# A nanobody against an archaeal DUF424 protein

A methionine on a helix of the target, an archaeal DUF424 domain-containing protein, sits among framework and CDR side chains of the starting nanobody. Every structure and change in binding described here is computed from predicted interfaces, and none is measured.

Target sequence: MIYLKINKTEQNEIIALCDSNLIGKSFSEKDLNLDVNERFYKGDVLDEDKIVKILMNARNINIVGEEAMRLAVKHNIVEKENIIKIKNIPHSIIFEI

Starting nanobody: QVQLQESGGGLVQPGGSLRLSCAASGFTISSYQMRWYRQAPGEEREFVAFISGSNGYTNYADSVKGRFTISRDNGKNTLYLQMNSLKPEDTAVYFCVAMKAFVESSWGQGTQVTVSS

Structure prediction before any mutation:
């Protein structure tokens, strides 16, 4: 199950896509840390088509977890070489420059 | 310094064609997913098309499939949008953007910032 969270700030919007079973967990490996905090990642469960439409219009995307990443790779939102793993948990951040 | 400069817009009759260009400087477009968006007055911007940086995969909004073609010329570091069979609903300002992936960087422990008014 995948959560999608729209995190709005004053002049920014970050779309978080996350496997539901990772919520509240933290992962560390060498100098890499990943904190899957509820406030940022726990959002709504949406249909795949709706998730893809949101990601296509997003300026900033933060993706955590195998299921979420598999969806993003399937739709070419994320390329495999742009995925890092922290304790075998895949993570990618994509943003408009 | 990173820059993207769009060109090729104009006035055209329904059914006509335009080719938009997006010249990039300060970075190599083949290393990034490049996207076109459009924005009509009073509307939020709308995804039009993207081309992936590594494998050249393309994707299109349903409203433009079969009519628009995204492409790039890596030698000129330029992105293109060929727009055919144009309709009045395609009227908008068109933007190109580059999407960067954050890889191979360390994450700090983070620091809490609280702003209260």
């Amino acid at each position: 199950m995948i959560y999608l969270k729209i995190n709005k700030t004053e002049q920014n919007e970050i779309i978080a896509l996350c496997d539901s079973n990772l919520i509240g967990k933290s992962f560390s490996e060498k100098d890499l840390n990943l904190d899957v905090n509820e406030r940022f990642y726990k959002g709504d469960v949406l249909d795949e088509d709706k998730i893809v439409k949101i990601l296509m219009n997003a300026r900033n995307i933060n993706i955590v977890g195998e299921e979420a990443m598999r969806l993003a790779v399937k739709h070419n939102i994320v390329e495999k070489e742009n995925i890092i793993k922290i304790k075998n948990i895949p993570h990618s951040i994509i943003f408009e420059i | 310094q990173v820059q993207l400069q769009e060109s090729g817009g104009g006035l055209v009759q329904p059914g006509g064609s335009l080719r938009l260009s997006c010249a990039a400087s300060g970075f190599t477009i083949s290393s990034y997913q490049m996207r076109w968006y459009r924005q009509a007055p009073g509307e939020e911007r709308e995804f039009v098309a993207f081309i992936s940086g590594s494998n050249g995969y393309t994707n299109y909004a349903d409203s433009v499939k079969g009519r628009f073609t995204i492409s790039r010329d890596n030698g000129k570091n330029t992105l293109y949008l060929q727009m055919n069979s144009l309709k009045p609903e395609d009227t908008a300002v068109y933007f190109c953007v580059a999407m960067k992936a954050f890889v191979e960087s360390s994450w700090g422990q983070g620091t809490q910032v609280t702003v209260s008014s």

Numbering runs sequentially along each chain and follows no antibody scheme. The methionine, target Met56, meets binder Arg35, Tyr37, Phe47, Phe50 and Asn59. CDR2 faces the target loop around Asn76 and Glu79, while CDR3 runs along the target's last strand and tail, from Ile93 to Ile97. Each candidate is made from and compared with the working design, the best one so far.

## The target's tail, helix and acidic loop

The first candidate combines N55G in CDR2 with M99E in CDR3, and predicted affinity falls sharply. Binder Asn55 only grazes target Asn76, whereas Met99 rests against target Ile94, Phe95 and Glu96. The variant cannot be placed reliably. A glutamate beside Glu96 may be repelled, though neither swap is tested alone.

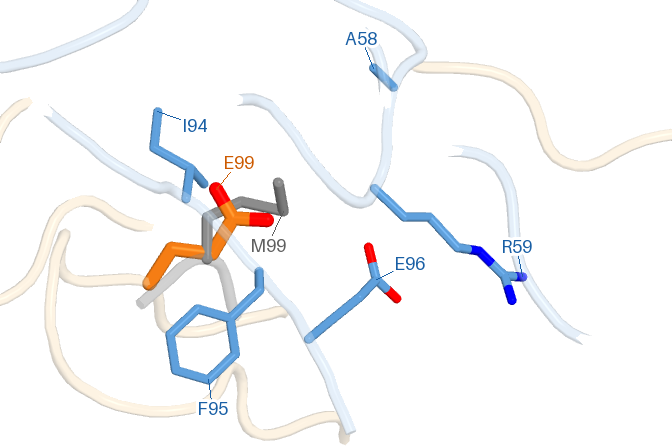
M99E near target Ile94, Phe95 and Glu96, with the old side chain gray, the new one orange and target residues blue. Only one of the repeated predictions is pictured each time, with dashes for its possible hydrogen bonds; the description keeps to bonds found in a majority of the models.

Pairing R35Y in CDR1 with S54A in CDR2 brings a large predicted loss. Binder Arg35 hydrogen-bonds to the backbone of target Leu55 and Met56, and Ser54 to target Glu79 and Glu81. No dependable pose emerges, and losing either set of bonds could be responsible.

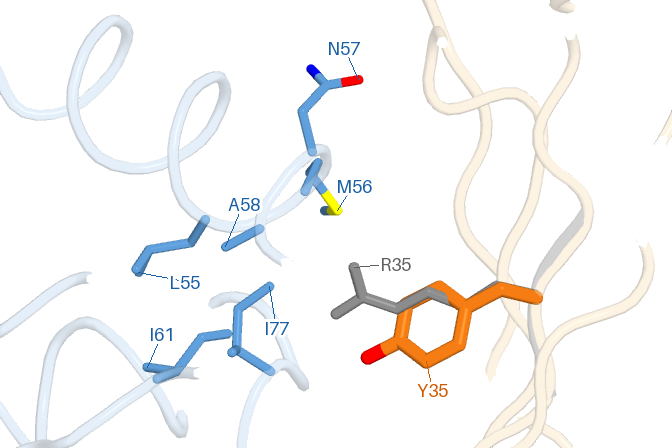
R35Y, laid onto the earlier pose, near target Leu55, Met56 and Ile77.

With K100L and S106N, both in CDR3, the modelled interaction gets weaker. Binder Lys100 pairs its backbone with target Phe95 and lies against Phe95 and Ile97, while Ser106 has no steady contact. Leucine might seem suited to these nonpolar neighbours, but the variant's position is uncertain and the cause stays open.

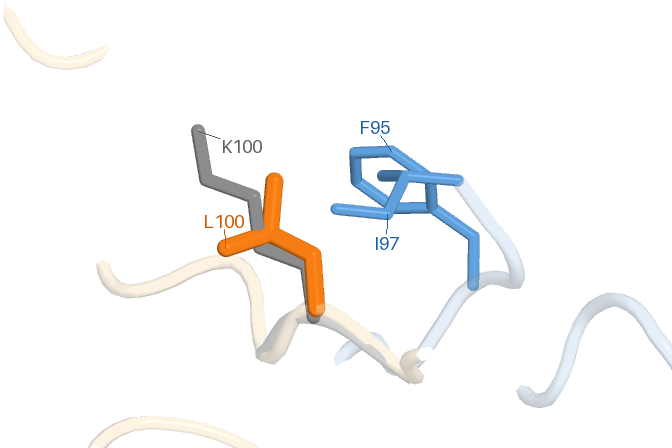
K100L beside target Phe95 and Ile97.

Q33D in CDR1 together with S52H in CDR2 is predicted to be very harmful. Binder Gln33 hydrogen-bonds to the backbone of target Asn76, and Ser52 brushes target Glu79. The new contacts are unresolved. Aspartate cannot donate a hydrogen bond as glutamine can and brings negative charge toward an acidic loop, which histidine might also crowd.

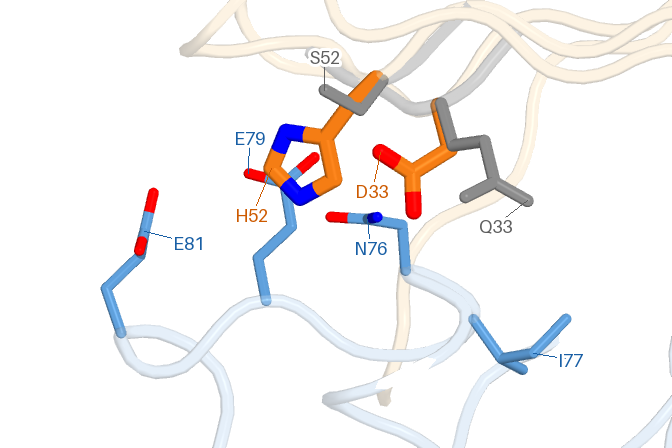
S52H and Q33D, laid onto the earlier pose, near target Asn76, Glu79 and Glu81.

Predicted affinity decreases with R35K alone. Lysine keeps the positive charge, yet the complex has no convincing arrangement. This suggests that arginine's reach and branched hydrogen-bond donor group matter for engaging the backbone of target Leu55 and Met56.

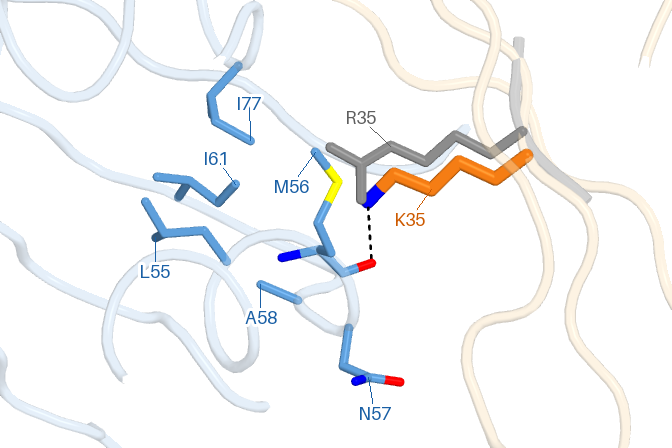
R35K near target Leu55, Met56 and Asn57.

G53Y in CDR2 leaves predicted affinity about the same. Tyrosine keeps the backbone hydrogen bond to target Glu79, leans on that residue and bonds to target Asn82. Binder Gln33 and Asn55 also gain hydrogen bonds, while Val103 loses touch with target Asn82. The added contacts bring no net benefit, and the swap is not kept.

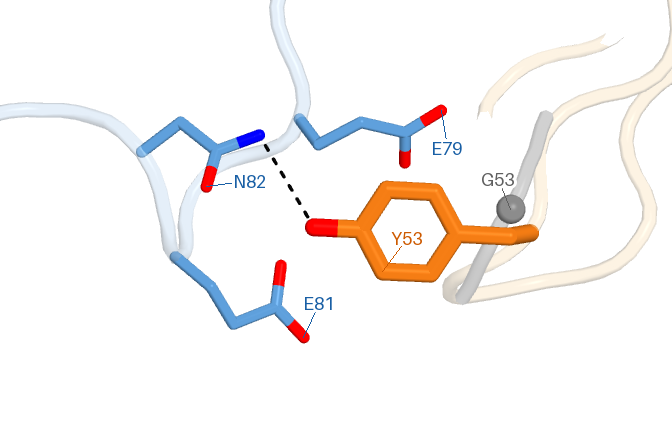
G53Y beside target Glu79, Glu81 and Asn82.

## CDR3 along the target's last strand

K100R with F102N is predicted to be harmless, though no improvement. The pose shifts, and binder position 100 leaves target Phe95 and Ile97 for Asn82, while binder Glu104 and Ser105 take over contact with the tail. Asn102 preserves phenylalanine's backbone pairing with target Ile93, touches Ile84 and bonds to the backbone of Asn82 and Ile93. Contacts lost by binder Tyr32, Gly53 and Asn59 may offset these gains. The working design is unchanged.

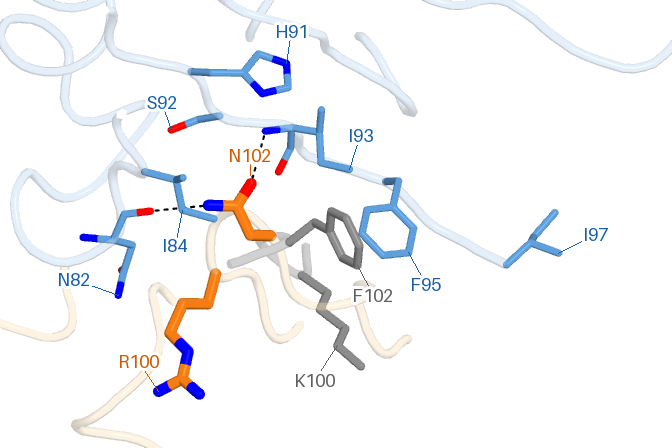
F102N and K100R among target Asn82, Ile84, Ile93, Phe95 and Ile97.

K100H on its own gives a predicted loss. The lysine's contacts with target Phe95 and Ile97 give way to an ill-defined complex. Taken with the leucine and arginine candidates, this hints that binder position 100 prefers a long, flexible, positive side chain.

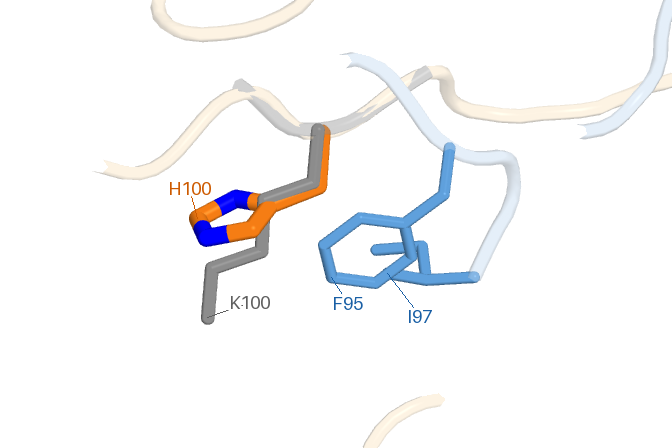
K100H next to target Phe95 and Ile97.

After A101D, the modelled interaction gets much weaker. The binder's small alanine sits against target Asn82, and the aspartate variant finds no trustworthy placement. A carboxylate may be costly to strip of water this close to the target.

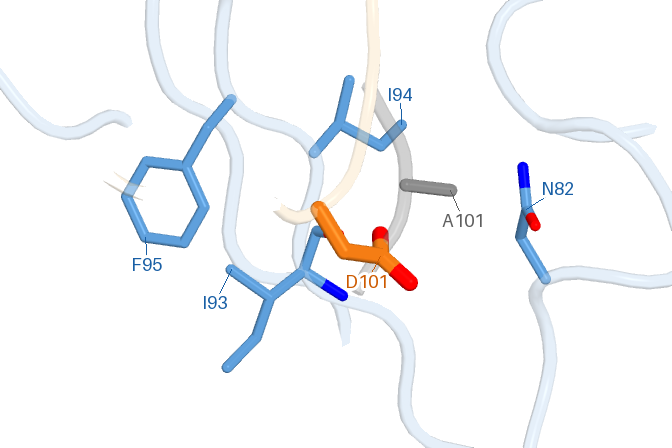
A101D near target Asn82, Ile93 and Phe95.

A98F and V103R together make predicted affinity fall steeply. Binder Ala98 touches target Ile97 and pairs with its backbone, and Val103 nestles against target Asn82 and Ile84. Either larger side chain could disrupt this fit, but without a reliable structure their effects cannot be separated.

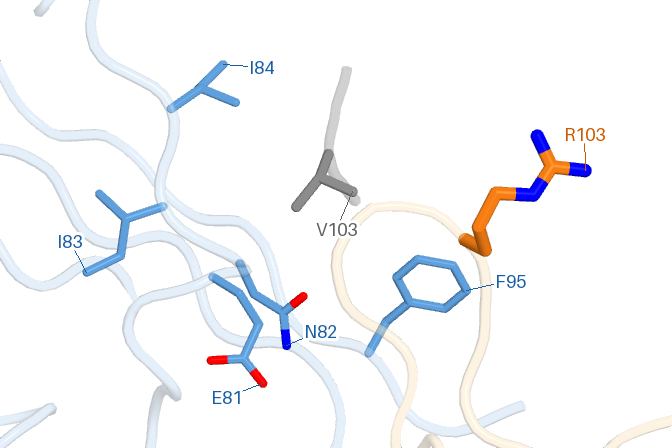
V103R, laid onto the earlier pose, near target Asn82 and Ile84.

M99R and E104P together make predicted affinity rise. In a shifted pose, binder Arg99 keeps methionine's contact with target Ile94, gives up Phe95 and Glu96, and hydrogen-bonds to the backbone of Ala58. Pro104 lies against target Phe95 and Ile97, whereas the glutamate only skimmed Ile84. Binder Phe102 adds contact with target Ile84 and Ser92, and Gln33 bonds to target Glu79, although binder Tyr32, Tyr37 and Gly53 lose contacts.

Better nonpolar packing and less negative charge near the target's acidic tail may both contribute. The pair shares the credit and enters the working design.

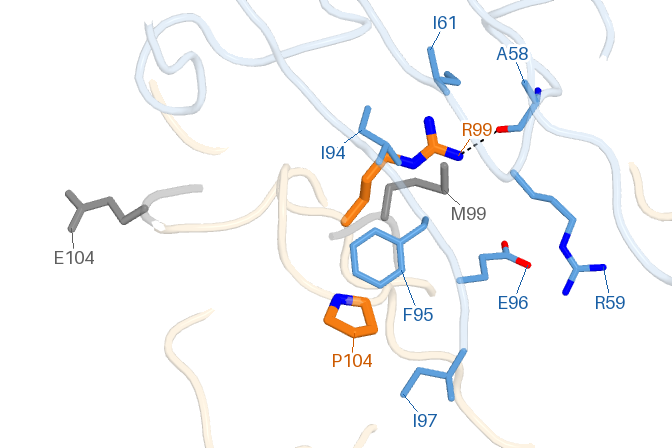
M99R and E104P with target Ala58, Ile94, Phe95 and Ile97.

## The Asn76 loop and the nonpolar strand surface

The CDR2 swap N55S is predicted to be helpful. Binder Asn55 makes only glancing contact with target Asn76, and serine has no lasting contact at all, so the contacts do not explain the result. Ser55 is carried forward.

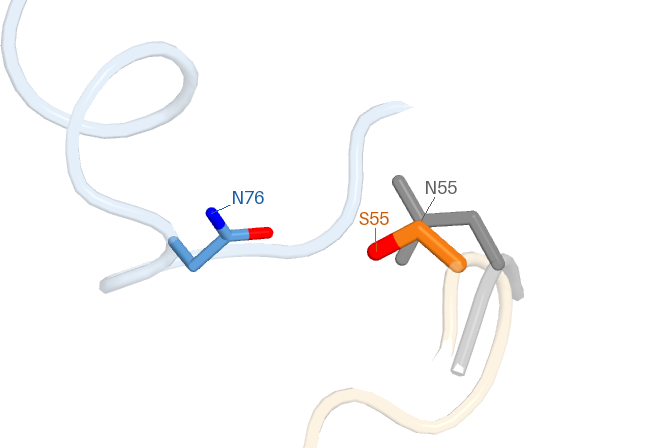
N55S near target Asn76.

Predicted affinity decreases greatly with F102M in CDR3. Methionine retains the contacts with target Ser92 and Ile93, including the backbone pairing, but loses Ile84. A salt bridge gained between binder Arg45 and target Glu96 does not compensate. Reaching Ile84, as the tolerated asparagine also does, appears important in this pose.

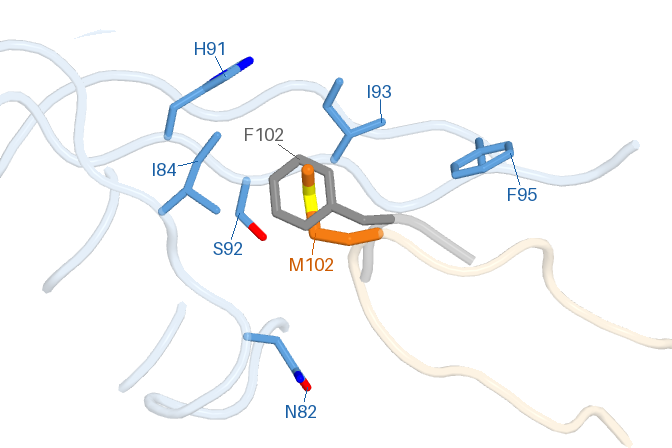
F102M among target Ile84, Ser92 and Ile93.

P104R, also in CDR3, weakens the modelled interaction. Arginine still touches target Phe95 and Ile97. Binder Arg99 gains a salt bridge to target Glu96, and binder Trp107 trades its hydrogen bond to Glu96 for one to the Ile97 backbone. These contacts offer no clear cause, but proline's rigidity may help hold the loop in shape. Pro104 stays.

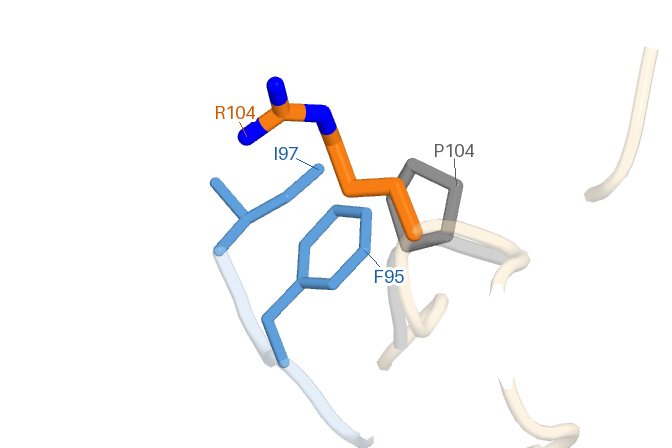
P104R against target Phe95 and Ile97.

S52V in CDR2 produces a large predicted gain. In the working design, binder Ser52 hydrogen-bonds to target Glu79. Valine rests against that residue instead, and binder Arg35 gains a bond to the backbone of target Asn76. A compact nonpolar group may fill this space better than a hydroxyl, even beside an acidic residue. Val52 joins the working design.

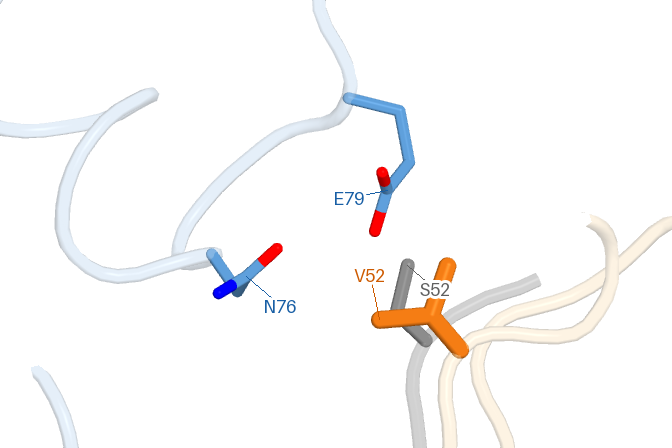
S52V beside target Asn76 and Glu79.

## The aromatic contacts with Ile84 and Met56

When R35Y in CDR1 accompanies F102Y in CDR3, predicted affinity falls heavily. Binder Tyr35 loses arginine's bonds to the backbone of target Met56 and Asn76 and scarcely reaches Asn76 and Ile77. Tyr102 keeps phenylalanine's contacts and adds hydrogen bonds to target His91 and Ser92. Binder Ser54 and Arg99 gain polar contacts, while Gln33 loses its bond to target Glu79. Given the result with lysine, position 35 is the likelier cause. Neither swap is retained.

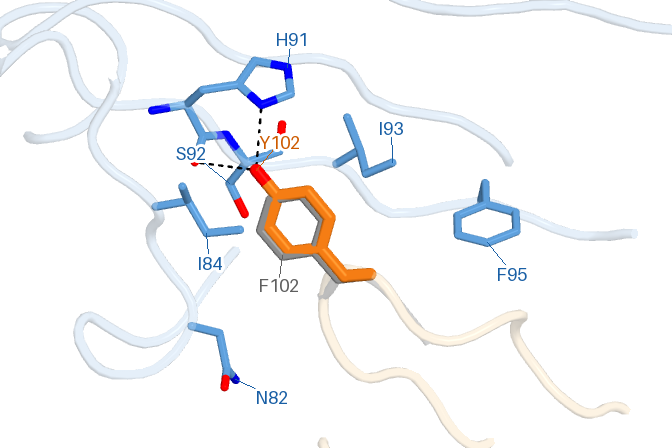
F102Y among target Ile84, His91, Ser92 and Ile93.

With A101S and F102W in CDR3, the modelled interaction gets stronger. Binder Ser101 hydrogen-bonds to target Ser92, replacing alanine's contact with Asn82. Trp102 preserves the contacts with target Ile84, Ser92 and Ile93, extends to His91 and bonds to the backbone of Asn82. The broad indole, with its hydrogen-bond donor, plausibly suits this partly polar surface, and serine offers polarity without aspartate's charge. Neither effect is isolated, and both swaps are kept.

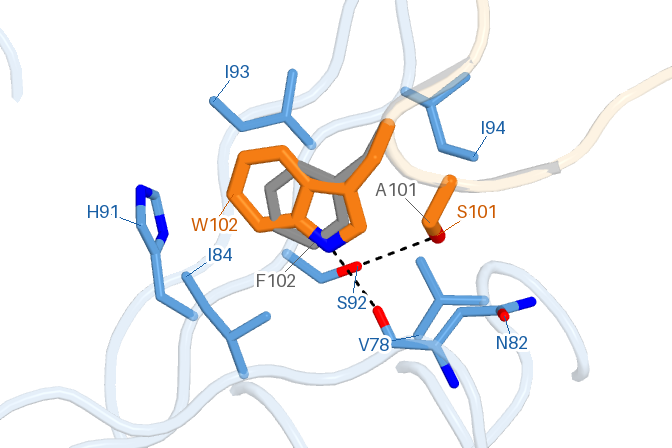
F102W and A101S with target Asn82, Ile84, His91, Ser92 and Ile93.

F50D in CDR2 is predicted to be harmful. Binder Phe50 spans target Met56 and Asn76, whereas aspartate leaves Met56 and hardly meets Asn76. Binder Tyr57 and Gln33 also lose contacts with the loop, though Gly53 regains its bond to target Glu79. A short, charged group is probably a poor cover for methionine, and Phe50 remains.

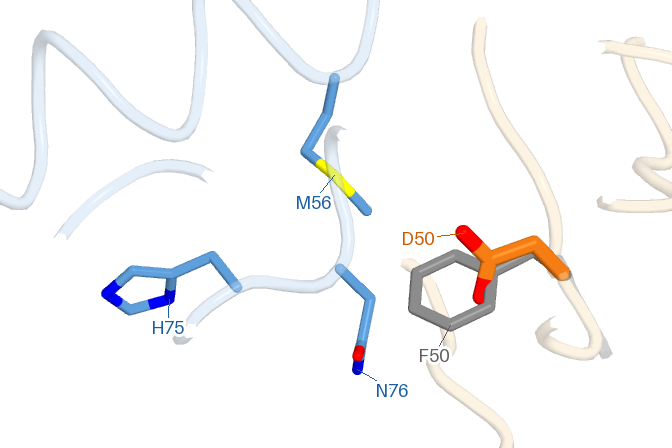
F50D near target Met56, His75 and Asn76.

## The whole interface

The best design is the candidate that adds A101S and F102W to the earlier M99R, E104P, N55S and S52V. Its predicted affinity is far above that of the starting nanobody, and its interface is modelled with confidence.

Final nanobody: QVQLQESGGGLVQPGGSLRLSCAASGFTISSYQMRWYRQAPGEEREFVAFIVGSSGYTNYADSVKGRFTISRDNGKNTLYLQMNSLKPEDTAVYFCVARKSWVPSSWGQGTQVTVSS

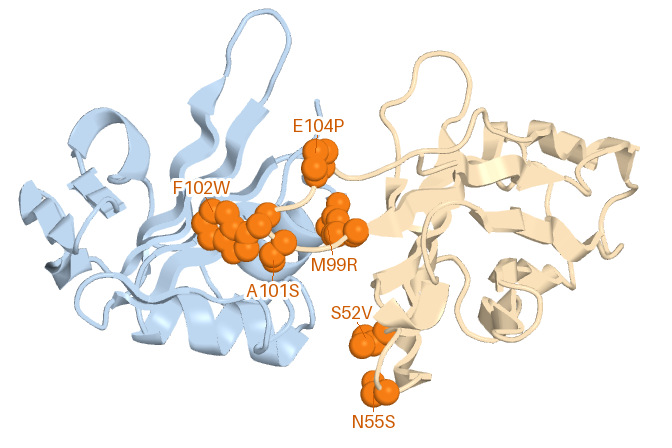
The final complex, with the target pale blue, the binder pale orange and side chains that differ from the start as orange spheres.

Around target Met56 and Asn76, the predictions favor aromatic cover combined with hydrogen bonds to the target backbone. Binder Phe47, Phe50 and Tyr57 supply the rings, and Gln33, Arg35 and Tyr37 supply side-chain bonds. Of these, Arg35 and Phe50 have the support of single swaps. Binder position 52 does best with a compact nonpolar valine, which touches target Asn76 in the final model, and serine is preferred at 55 for reasons that remain unclear.

Along the target's last strand and tail, the predictions favor a CDR3 that pairs its backbone with target Ile93 and Phe95. The preferred loop has arginine at 99, a long positive side chain at 100, a small uncharged one at 101, a large aromatic reaching target Ile84 at 102, and proline at 104.

The predictions argue against replacing binder Arg35, against aspartate at 50 or 101, and against histidine at 100, methionine at 102 or arginine at 104. Acidic residues at 33 and 99 and bulky ones at 98 and 103 also look unfavorable, although that evidence comes only from paired swaps.